Interviewer: Which surface does this nanobody cover on its target, a phage portal protein from the Terrabacteria group?

Target: MLTDYALERQTNALDTLFTSAEIEINGMTKTMELLKIRNSASMITFLIRVPENETGLITKRIIRDREGVVIWQDNVEVNKGIRELALSIPIELKWKVGETN

Starting nanobody: EVQLVESGGGLVEAGGSLRLSCVASGLTLDYSSMAWFRQVPGQEREFVSHIRLSDGATYYADSVKGRFTISRDNAKNAMYLQMNELKPDDTAVYYCAAFEKLSKYGYPDPLKFFWGQGTQVTVSS

The two are predicted to dock like this:
């Protein structure tokens, strides 16, 4: 198994890789603040902050690296009212030892 | 209604210490986490430390490990950040943040999100 040291360094690399966030809201793509919370050595939660002035139906989330390449995306269905929300993307790194045939 | 009230910021010489406080009202402890972020003007907010209120689990940004300590007092619904061995690079507005789950599980996992107003920490060299 990977040590906590190794998992922590891999999670640090993931932190660096996730650089910017966008949502599709009411059919339009908009850039949102990307916040990052380190929960543990092997877990990081990415938060897409959707402020009060953004309301409507959120249908997509997109994360890009420093060069603007999409590195994570999904389709969602979130009705956003007036209240500020964070759309969480909790990622926990786990190893699976591969099988040799 | 969740309210976050921060205190404890100020001016301190390098090598000194400060203790920040964040008192929250209206949070549901079993479903909430609190965190400190900091921001230098013109830069993105930076994660500093996190505490899960249900069990007290903590984590720190590498830049502050060994110097900063996050703690909680669940009876007062409060979170603290003890900042020791302060450096000029620690100069920032420090924000308390709270995250409270909506009542539903599933993907995506939207959270109610609350900021404090921020408190200035200035570390002189």
């Amino acid at each position: 198994m990977l040590t906590d040291y190794a998992l922590e360094r891999q999670t640090n690399a993931l932190d660096t890789l996730f650089t910017s966030a966008e949502i599709e809201i009411n059919g339009m793509t908009k850039t949102m603040e990307l916040l990052k919370i380190r929960n543990s050595a092997s877990m990081i939660t990415f938060l897409i902050r959707v402020p009060e002035n953004e309301t409507g139906l959120i249908t997509k989330r997109i994360i890009r690296d420093r060069e603007g390449v999409v590195i994570w995306q999904d389709n969602v269905e979130v009705n956003k009212g007036i209240r500020e929300l964070a759309l969480s993307i909790p990622i926990e790194l786990k190893w699976k030892v591969g099988e040799t045939n | 209604e969740v309210q976050l009230v921060e205190s404890g910021g100020g001016l301190v010489e390098a090598g000194g210490s400060l203790r920040l406080s964040c008192v929250a009202s209206g949070l549901t402890l079993d479903y909430s986490s609190m965190a400190w972020f900091r921001q230098v003007p013109g830069q993105e907010r930076e994660f500093v430390s996190h505490i899960r209120l249900s069990d007290g689990a903590t984590y720190y940004a590498d830049s502050v490990k060994g110097r900063f300590t996050i703690s909680r007092d669940n009876a007062k619904n409060a979170m603290y950040l003890q900042m020791n061995e302060l450096k000029p690079d620690d100069t920032a507005v420090y924000y308390c943040a709270a995250f409270e789950k909506l009542s539903k599980y599933g993907y995506p996992d939207p959270l109610k999100f609350f900021w404090g107003q921020g408190t200035q920490v200035t570390v002189s060299s």

Designer: Mostly strands and neighbouring loops. The binder's framework and CDR2 lie around target L35, I37 and R38, while CDR3 reaches target A86 and S88. Numbering is sequential along each chain. All structures and binding effects here are computed and would need experimental confirmation.

Interviewer: Binder P108, in CDR3, rests on target V76. Does the swap P108->I weaken or strengthen the predicted grip?

Designer: Neither, essentially. Isoleucine finds no lasting contact, suggesting that proline's contributes little. The parent sequence stays.

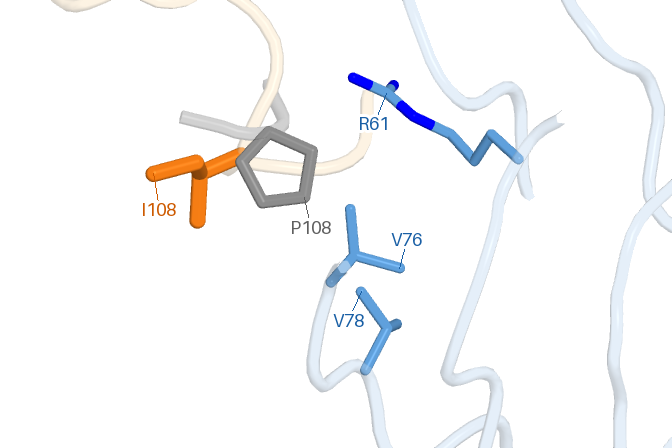
P108->I near target R61, V76 and V78, with the old side chain gray, the new orange and target residues blue. These views use one predicted model apiece and draw its polar contacts as dashes; the text counts only contacts that most of the models share.

Interviewer: In CDR2, binder Y59 hydrogen-bonds to target E8 and lies against R38. Binder P110 grazes target A86 and L87, while L111 pairs backbones with A86 and touches S88. Would a variant with Y59->R, P108->G, P110->L and L111->I beat the parent sequence?

Designer: Probably not; it is predicted to fall short. Leucine reaches target V78, but arginine sits beside the likewise positive target R38. Repulsion, or a loop loosened by losing both prolines, may contribute.

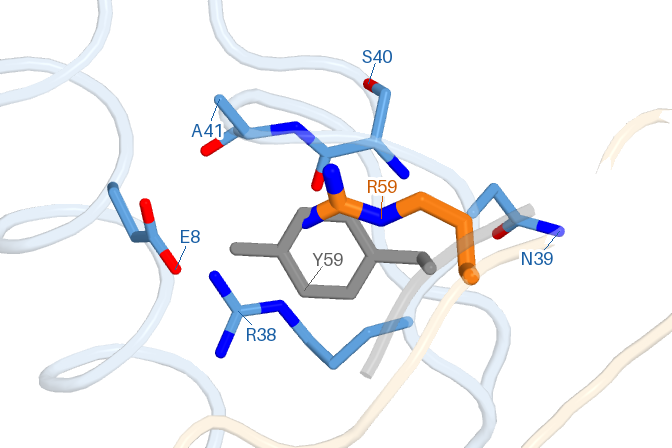
Y59->R with target E8, R38 and S40.

Interviewer: Does Y59->H alone lose or gain affinity?

Designer: Neither, by prediction. Histidine keeps the bond to target E8 and the contact with R38, apparently standing in for tyrosine.

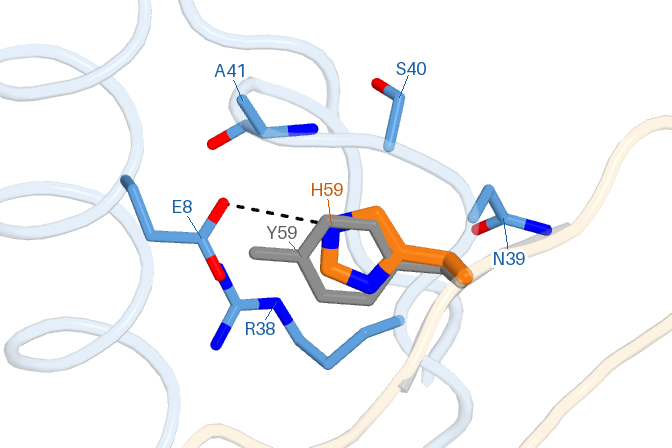
Y59->H with target E8, R38 and S40.

Interviewer: In CDR3, binder Y107 leans on target W72. Which way does Y59->M with Y107->K, P108->D and L111->F shift affinity?

Designer: Downward, the predictions say. Lysine has no stable partner, aspartate only brushes target S88, and the bond to target E8 goes. No single swap can be blamed.

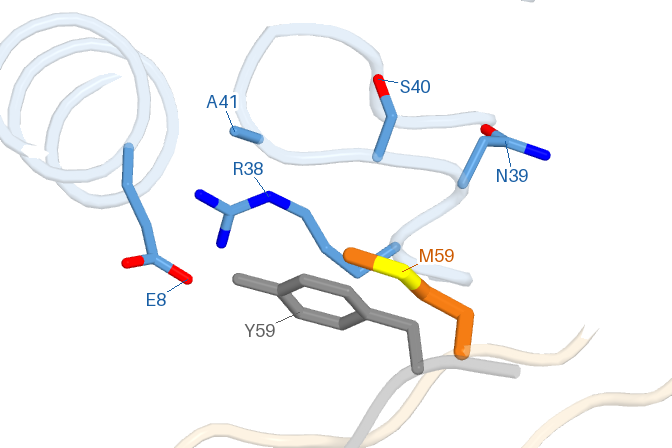
Y59->M with target E8, R38 and S40.

Interviewer: Binder F114, late in CDR3, skims target R83. Rate Y59->F, Y107->H, L111->Y and F114->Y together: positive, negative or null?

Designer: Negative for predicted affinity. Phenylalanine lacks the hydroxyl that bonded to target E8, and histidine leaves target W72. Losing Y107 is a possible cause shared with the previous variant.

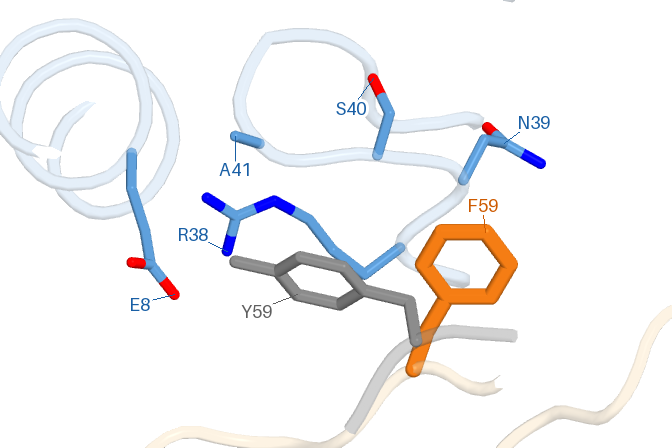
Y59->F with target E8, R38 and S40.

Interviewer: Binder F113, in CDR3, sits against target L35 and A86. Does F113->L loosen or tighten the grip?

Designer: It tightens the modelled grip, and this becomes the parent sequence. Leucine contacts target R49, E84 and A86 and forms a backbone hydrogen bond with E84. The smaller side chain probably lets the backbones approach.

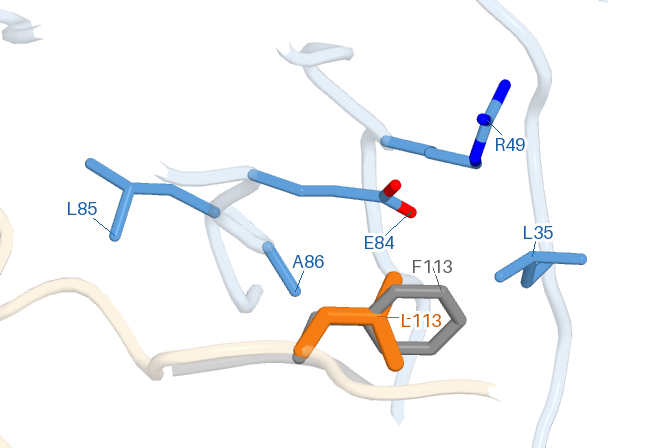
F113->L with target L35, R49, E84 and A86.

Interviewer: Binder F99, early in CDR3, now covers target I37 and L47, and F114 rests on target R83. Would F99->W, L113->I and F114->I outdo the parent sequence?

Designer: Probably not; predicted binding weakens. Tryptophan loses target L47, I114 loses R83, and I113 merely touches E84, without the backbone bond. Branching next to the backbone may fit poorly at 113.

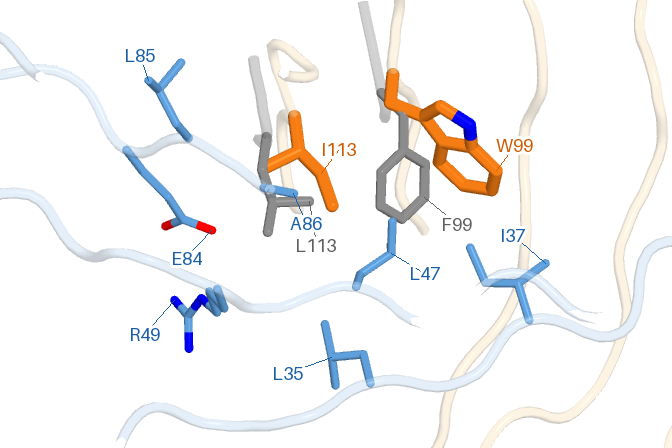
L113->I and F99->W with target I37, L47 and E84.

Interviewer: Binder Y107 now hydrogen-bonds to target R61 and D74, P108 touches target V76 and V78, and G106 has no regular partner. Do G106->H, Y107->F, P108->T and F114->I lose or gain affinity?

Designer: They lose predicted affinity. Only threonine even grazes the target. Phenylalanine cannot make tyrosine's hydrogen bonds, which may matter, though the contact with target R83 also disappears.

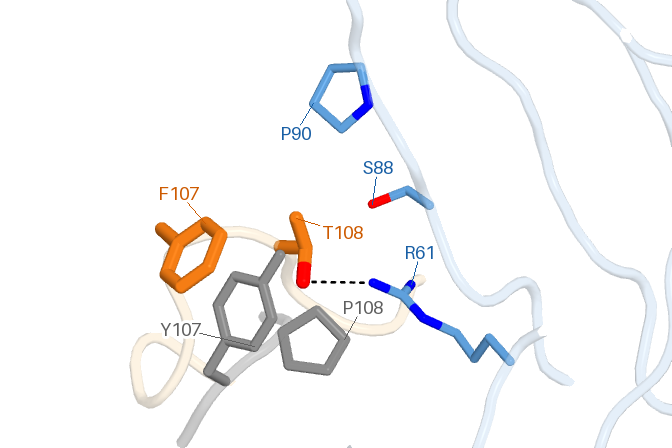
P108->T and Y107->F near target R61, S88 and P90, with the old binder overlaid on the new pose.

Interviewer: Binder D109, in CDR3, has no lasting contact. Where does D109->N move affinity?

Designer: Its predicted affinity is about unchanged. A backbone hydrogen bond to target S88 appears, apparently adding little.

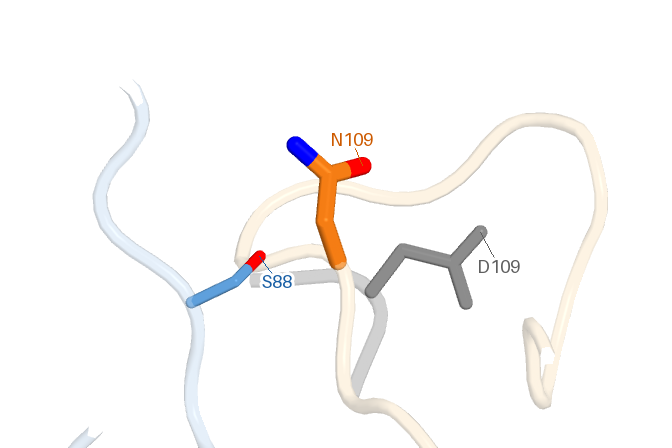
D109->N with target S88.

Interviewer: How would you rate P108->Q, replacing the proline on target V76 and V78?

Designer: Null, as modelled. Glutamine bonds to target R61 while binder Y107 loses target D74, perhaps an even trade.

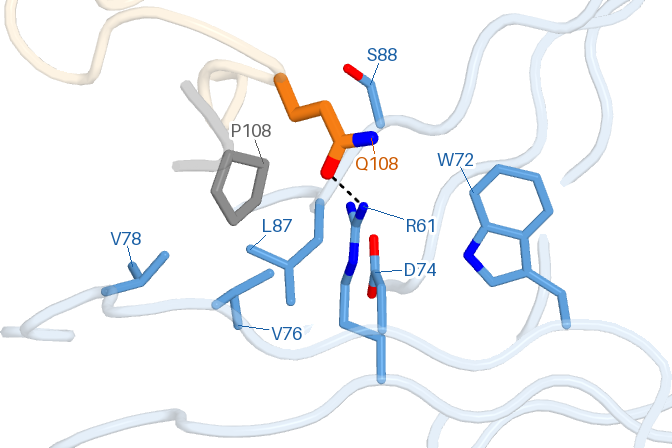
P108->Q with target R61, D74, V76 and V78.

Interviewer: Binder P110 still just brushes target A86 and L87. Does P110->Q weaken or strengthen the grip?

Designer: The computed grip hardly changes. Glutamine reaches target V78 and L85, and binder D109 pairs backbones with target S88. A polar amide may gain little on that greasy patch.

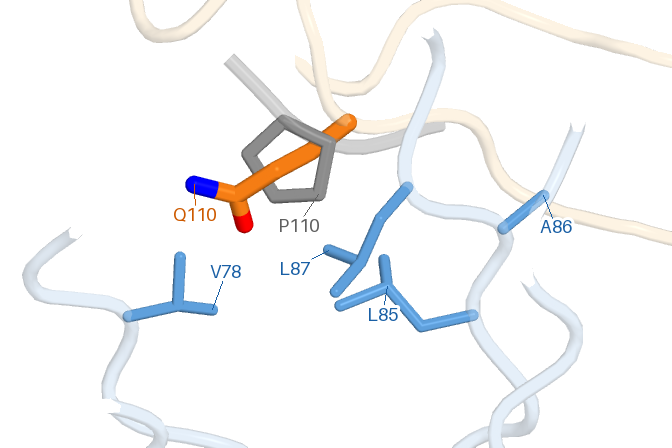
P110->Q with target V78, L85 and L87.

Interviewer: Binder K112, in CDR3, lies against target R83, another positive residue. Would P108->Q, P110->V and K112->E beat the parent sequence?

Designer: Most likely, yes, by prediction, and all three carry forward. Glutamate forms a salt bridge with target R83, valine nestles against L85 and L87, and binder D109 pairs with target S88. Glutamine has no steady partner. Charge reversal and hydrophobic packing are plausible causes, but neither is isolated.

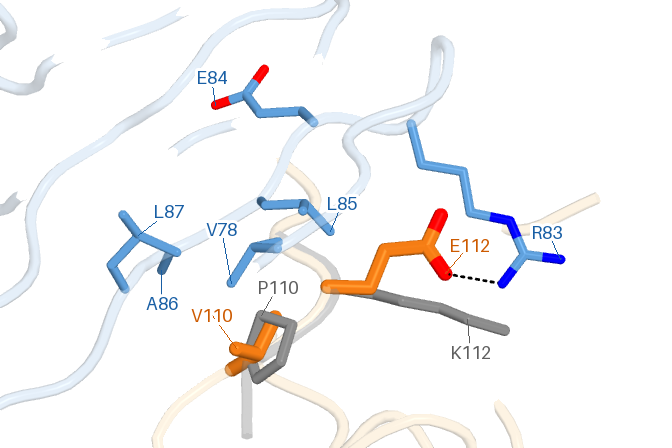
K112->E and P110->V with target R83, L85 and L87.

Interviewer: Binder A35, in CDR1, skims target I37; Y105, in CDR3, touches target V78; and Y59 now bonds to target E8 and R38. Do A35->V, Y59->V and Y105->F lose or gain affinity?

Designer: Neither, in the predictions. V35 presses on target I37, while V59 loses the hydrogen bonds and F105 leaves target V78. Gains and losses may cancel.

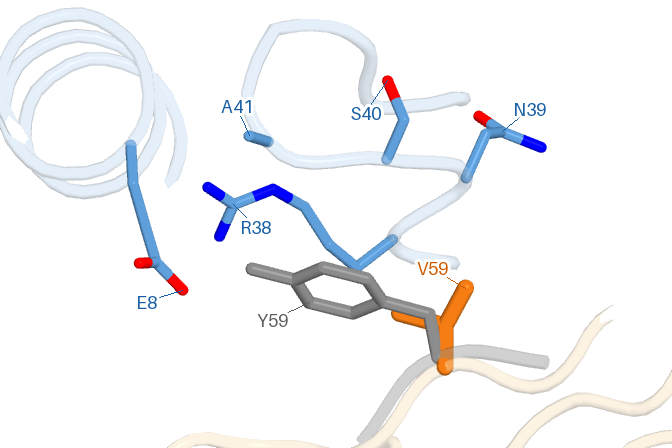
Y59->V with target E8, R38 and N39.

Interviewer: Binder L111 still meets target A86 and S88. Predict the direction for Y59->Q, Y105->L and L111->E.

Designer: Affinity is expected to stay level. Glutamine drops the bonds to target E8 and R38, so they seem dispensable, and leucine only skims V78. Glutamate keeps the pairing with target A86, which needs no particular side chain.

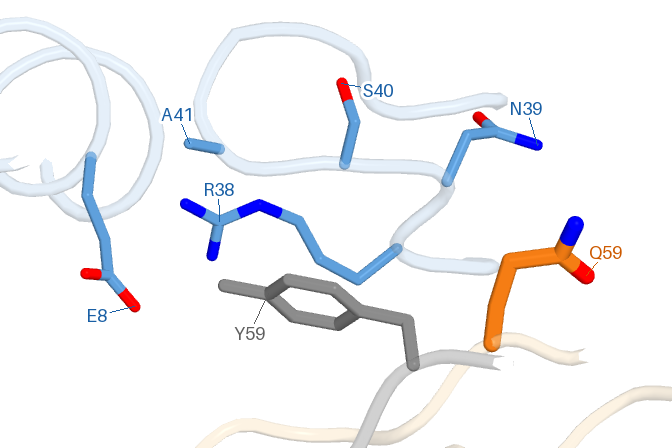
Y59->Q with target E8, R38 and N39.

Interviewer: Rate F99->Y, E112->Y and L113->D, which alter the binder's contacts with target I37, R83 and E84, respectively.

Designer: Strongly negative for predicted affinity. Y99 keeps its contacts, but the salt bridge to target R83 goes. Aspartate bridges to target R49, yet sits near the negative E84 and loses that backbone bond. These costs may add up.

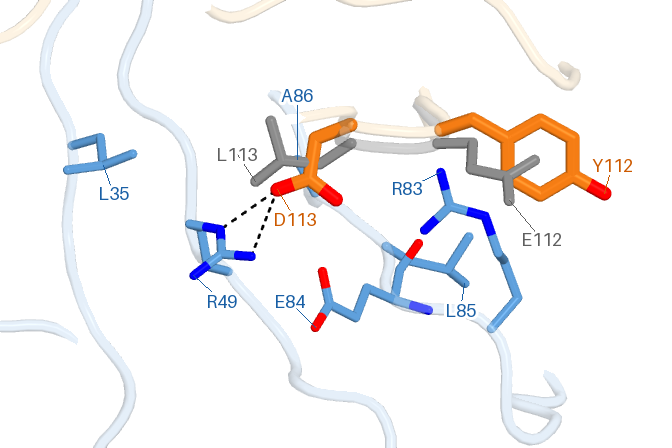
L113->D and E112->Y with target R49, R83 and E84.

Interviewer: Binder D109 and L111 pair backbones with target S88 and A86. Does L113->D with D109->N and L111->Y weaken or strengthen the grip?

Designer: Neither; the modelled grip is about the same. Both pairings persist, and aspartate, again between target R49 and E84, bonds to the backbone of L85 and A86. It therefore seems unlikely to explain the previous large drop alone.

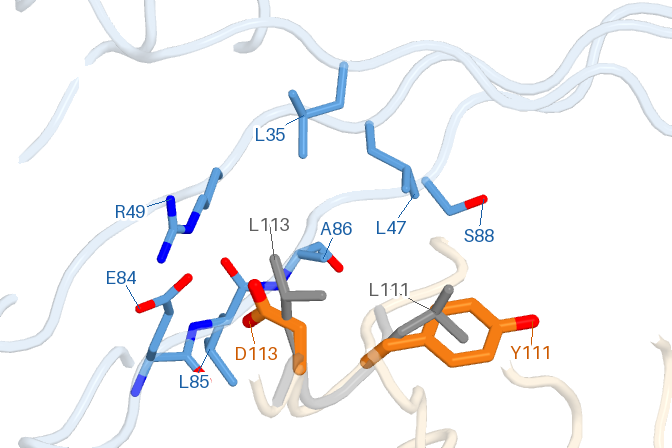
L113->D and L111->Y with target R49, E84, A86 and S88.

Interviewer: Binder L29, in CDR1, has no steady contact, and Y59 still bonds to target E8 and R38. Would L29->S, Y59->S, D109->N and L111->Y outdo the parent sequence?

Designer: Most likely, yes; predicted affinity rises, and all four are kept. S59 bonds to the backbone of target R38, N109 and Y111 lie against target S88, and binder F47 gains target K36. A small residue at 59 may let the framework settle closer. Contacts reveal no role for S29, and no swap earns sole credit.

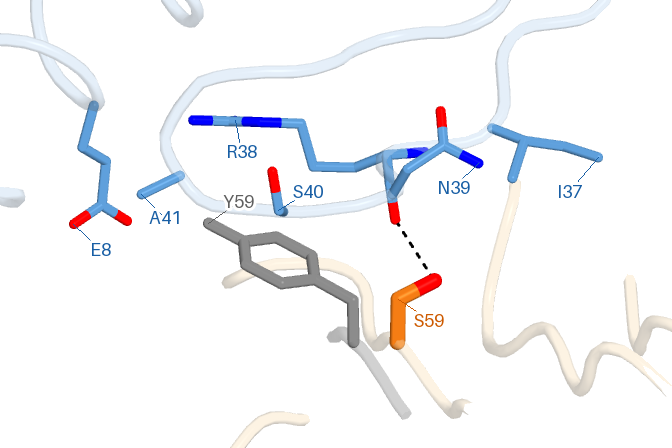
Y59->S with target E8, R38 and N39.

Interviewer: Which design comes out best overall?

Designer: That last variant, predicted to bind far better than the start, with a confidently modelled interface.

Final nanobody: EVQLVESGGGLVEAGGSLRLSCVASGLTSDYSSMAWFRQVPGQEREFVSHIRLSDGATSYADSVKGRFTISRDNAKNAMYLQMNELKPDDTAVYYCAAFEKLSKYGYQNVYELFWGQGTQVTVSS

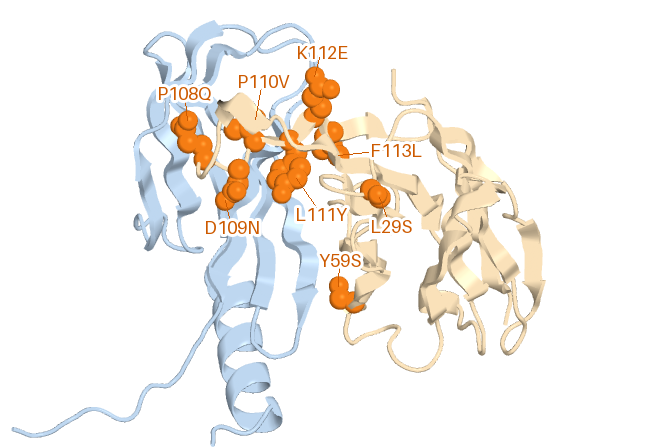
The final complex, with the target pale blue, the binder pale orange and side chains that differ from the start as orange spheres.

Interviewer: What does this target want from a binder?

Designer: The predictions favor aromatic cover for target L35 and I37, from binder F37, F47, F99 and W115, plus CDR3 backbone pairing with target S88, A86 and E84 through binder 109, 111 and 113. Leucine at 113 is the only swap that improves predicted binding alone.

In combination, they favor a small polar residue at binder 59, valine at 110 against the target's hydrophobic patch, and glutamate at 112 near target R83, although that salt bridge is absent from the final model. Positions 108 and 111 appear tolerant.

They argue against positive charges beside target R38 or R83, and against replacing binder F99, Y107 or F114. Every variant changing one of those aromatics falls short, though always alongside other swaps.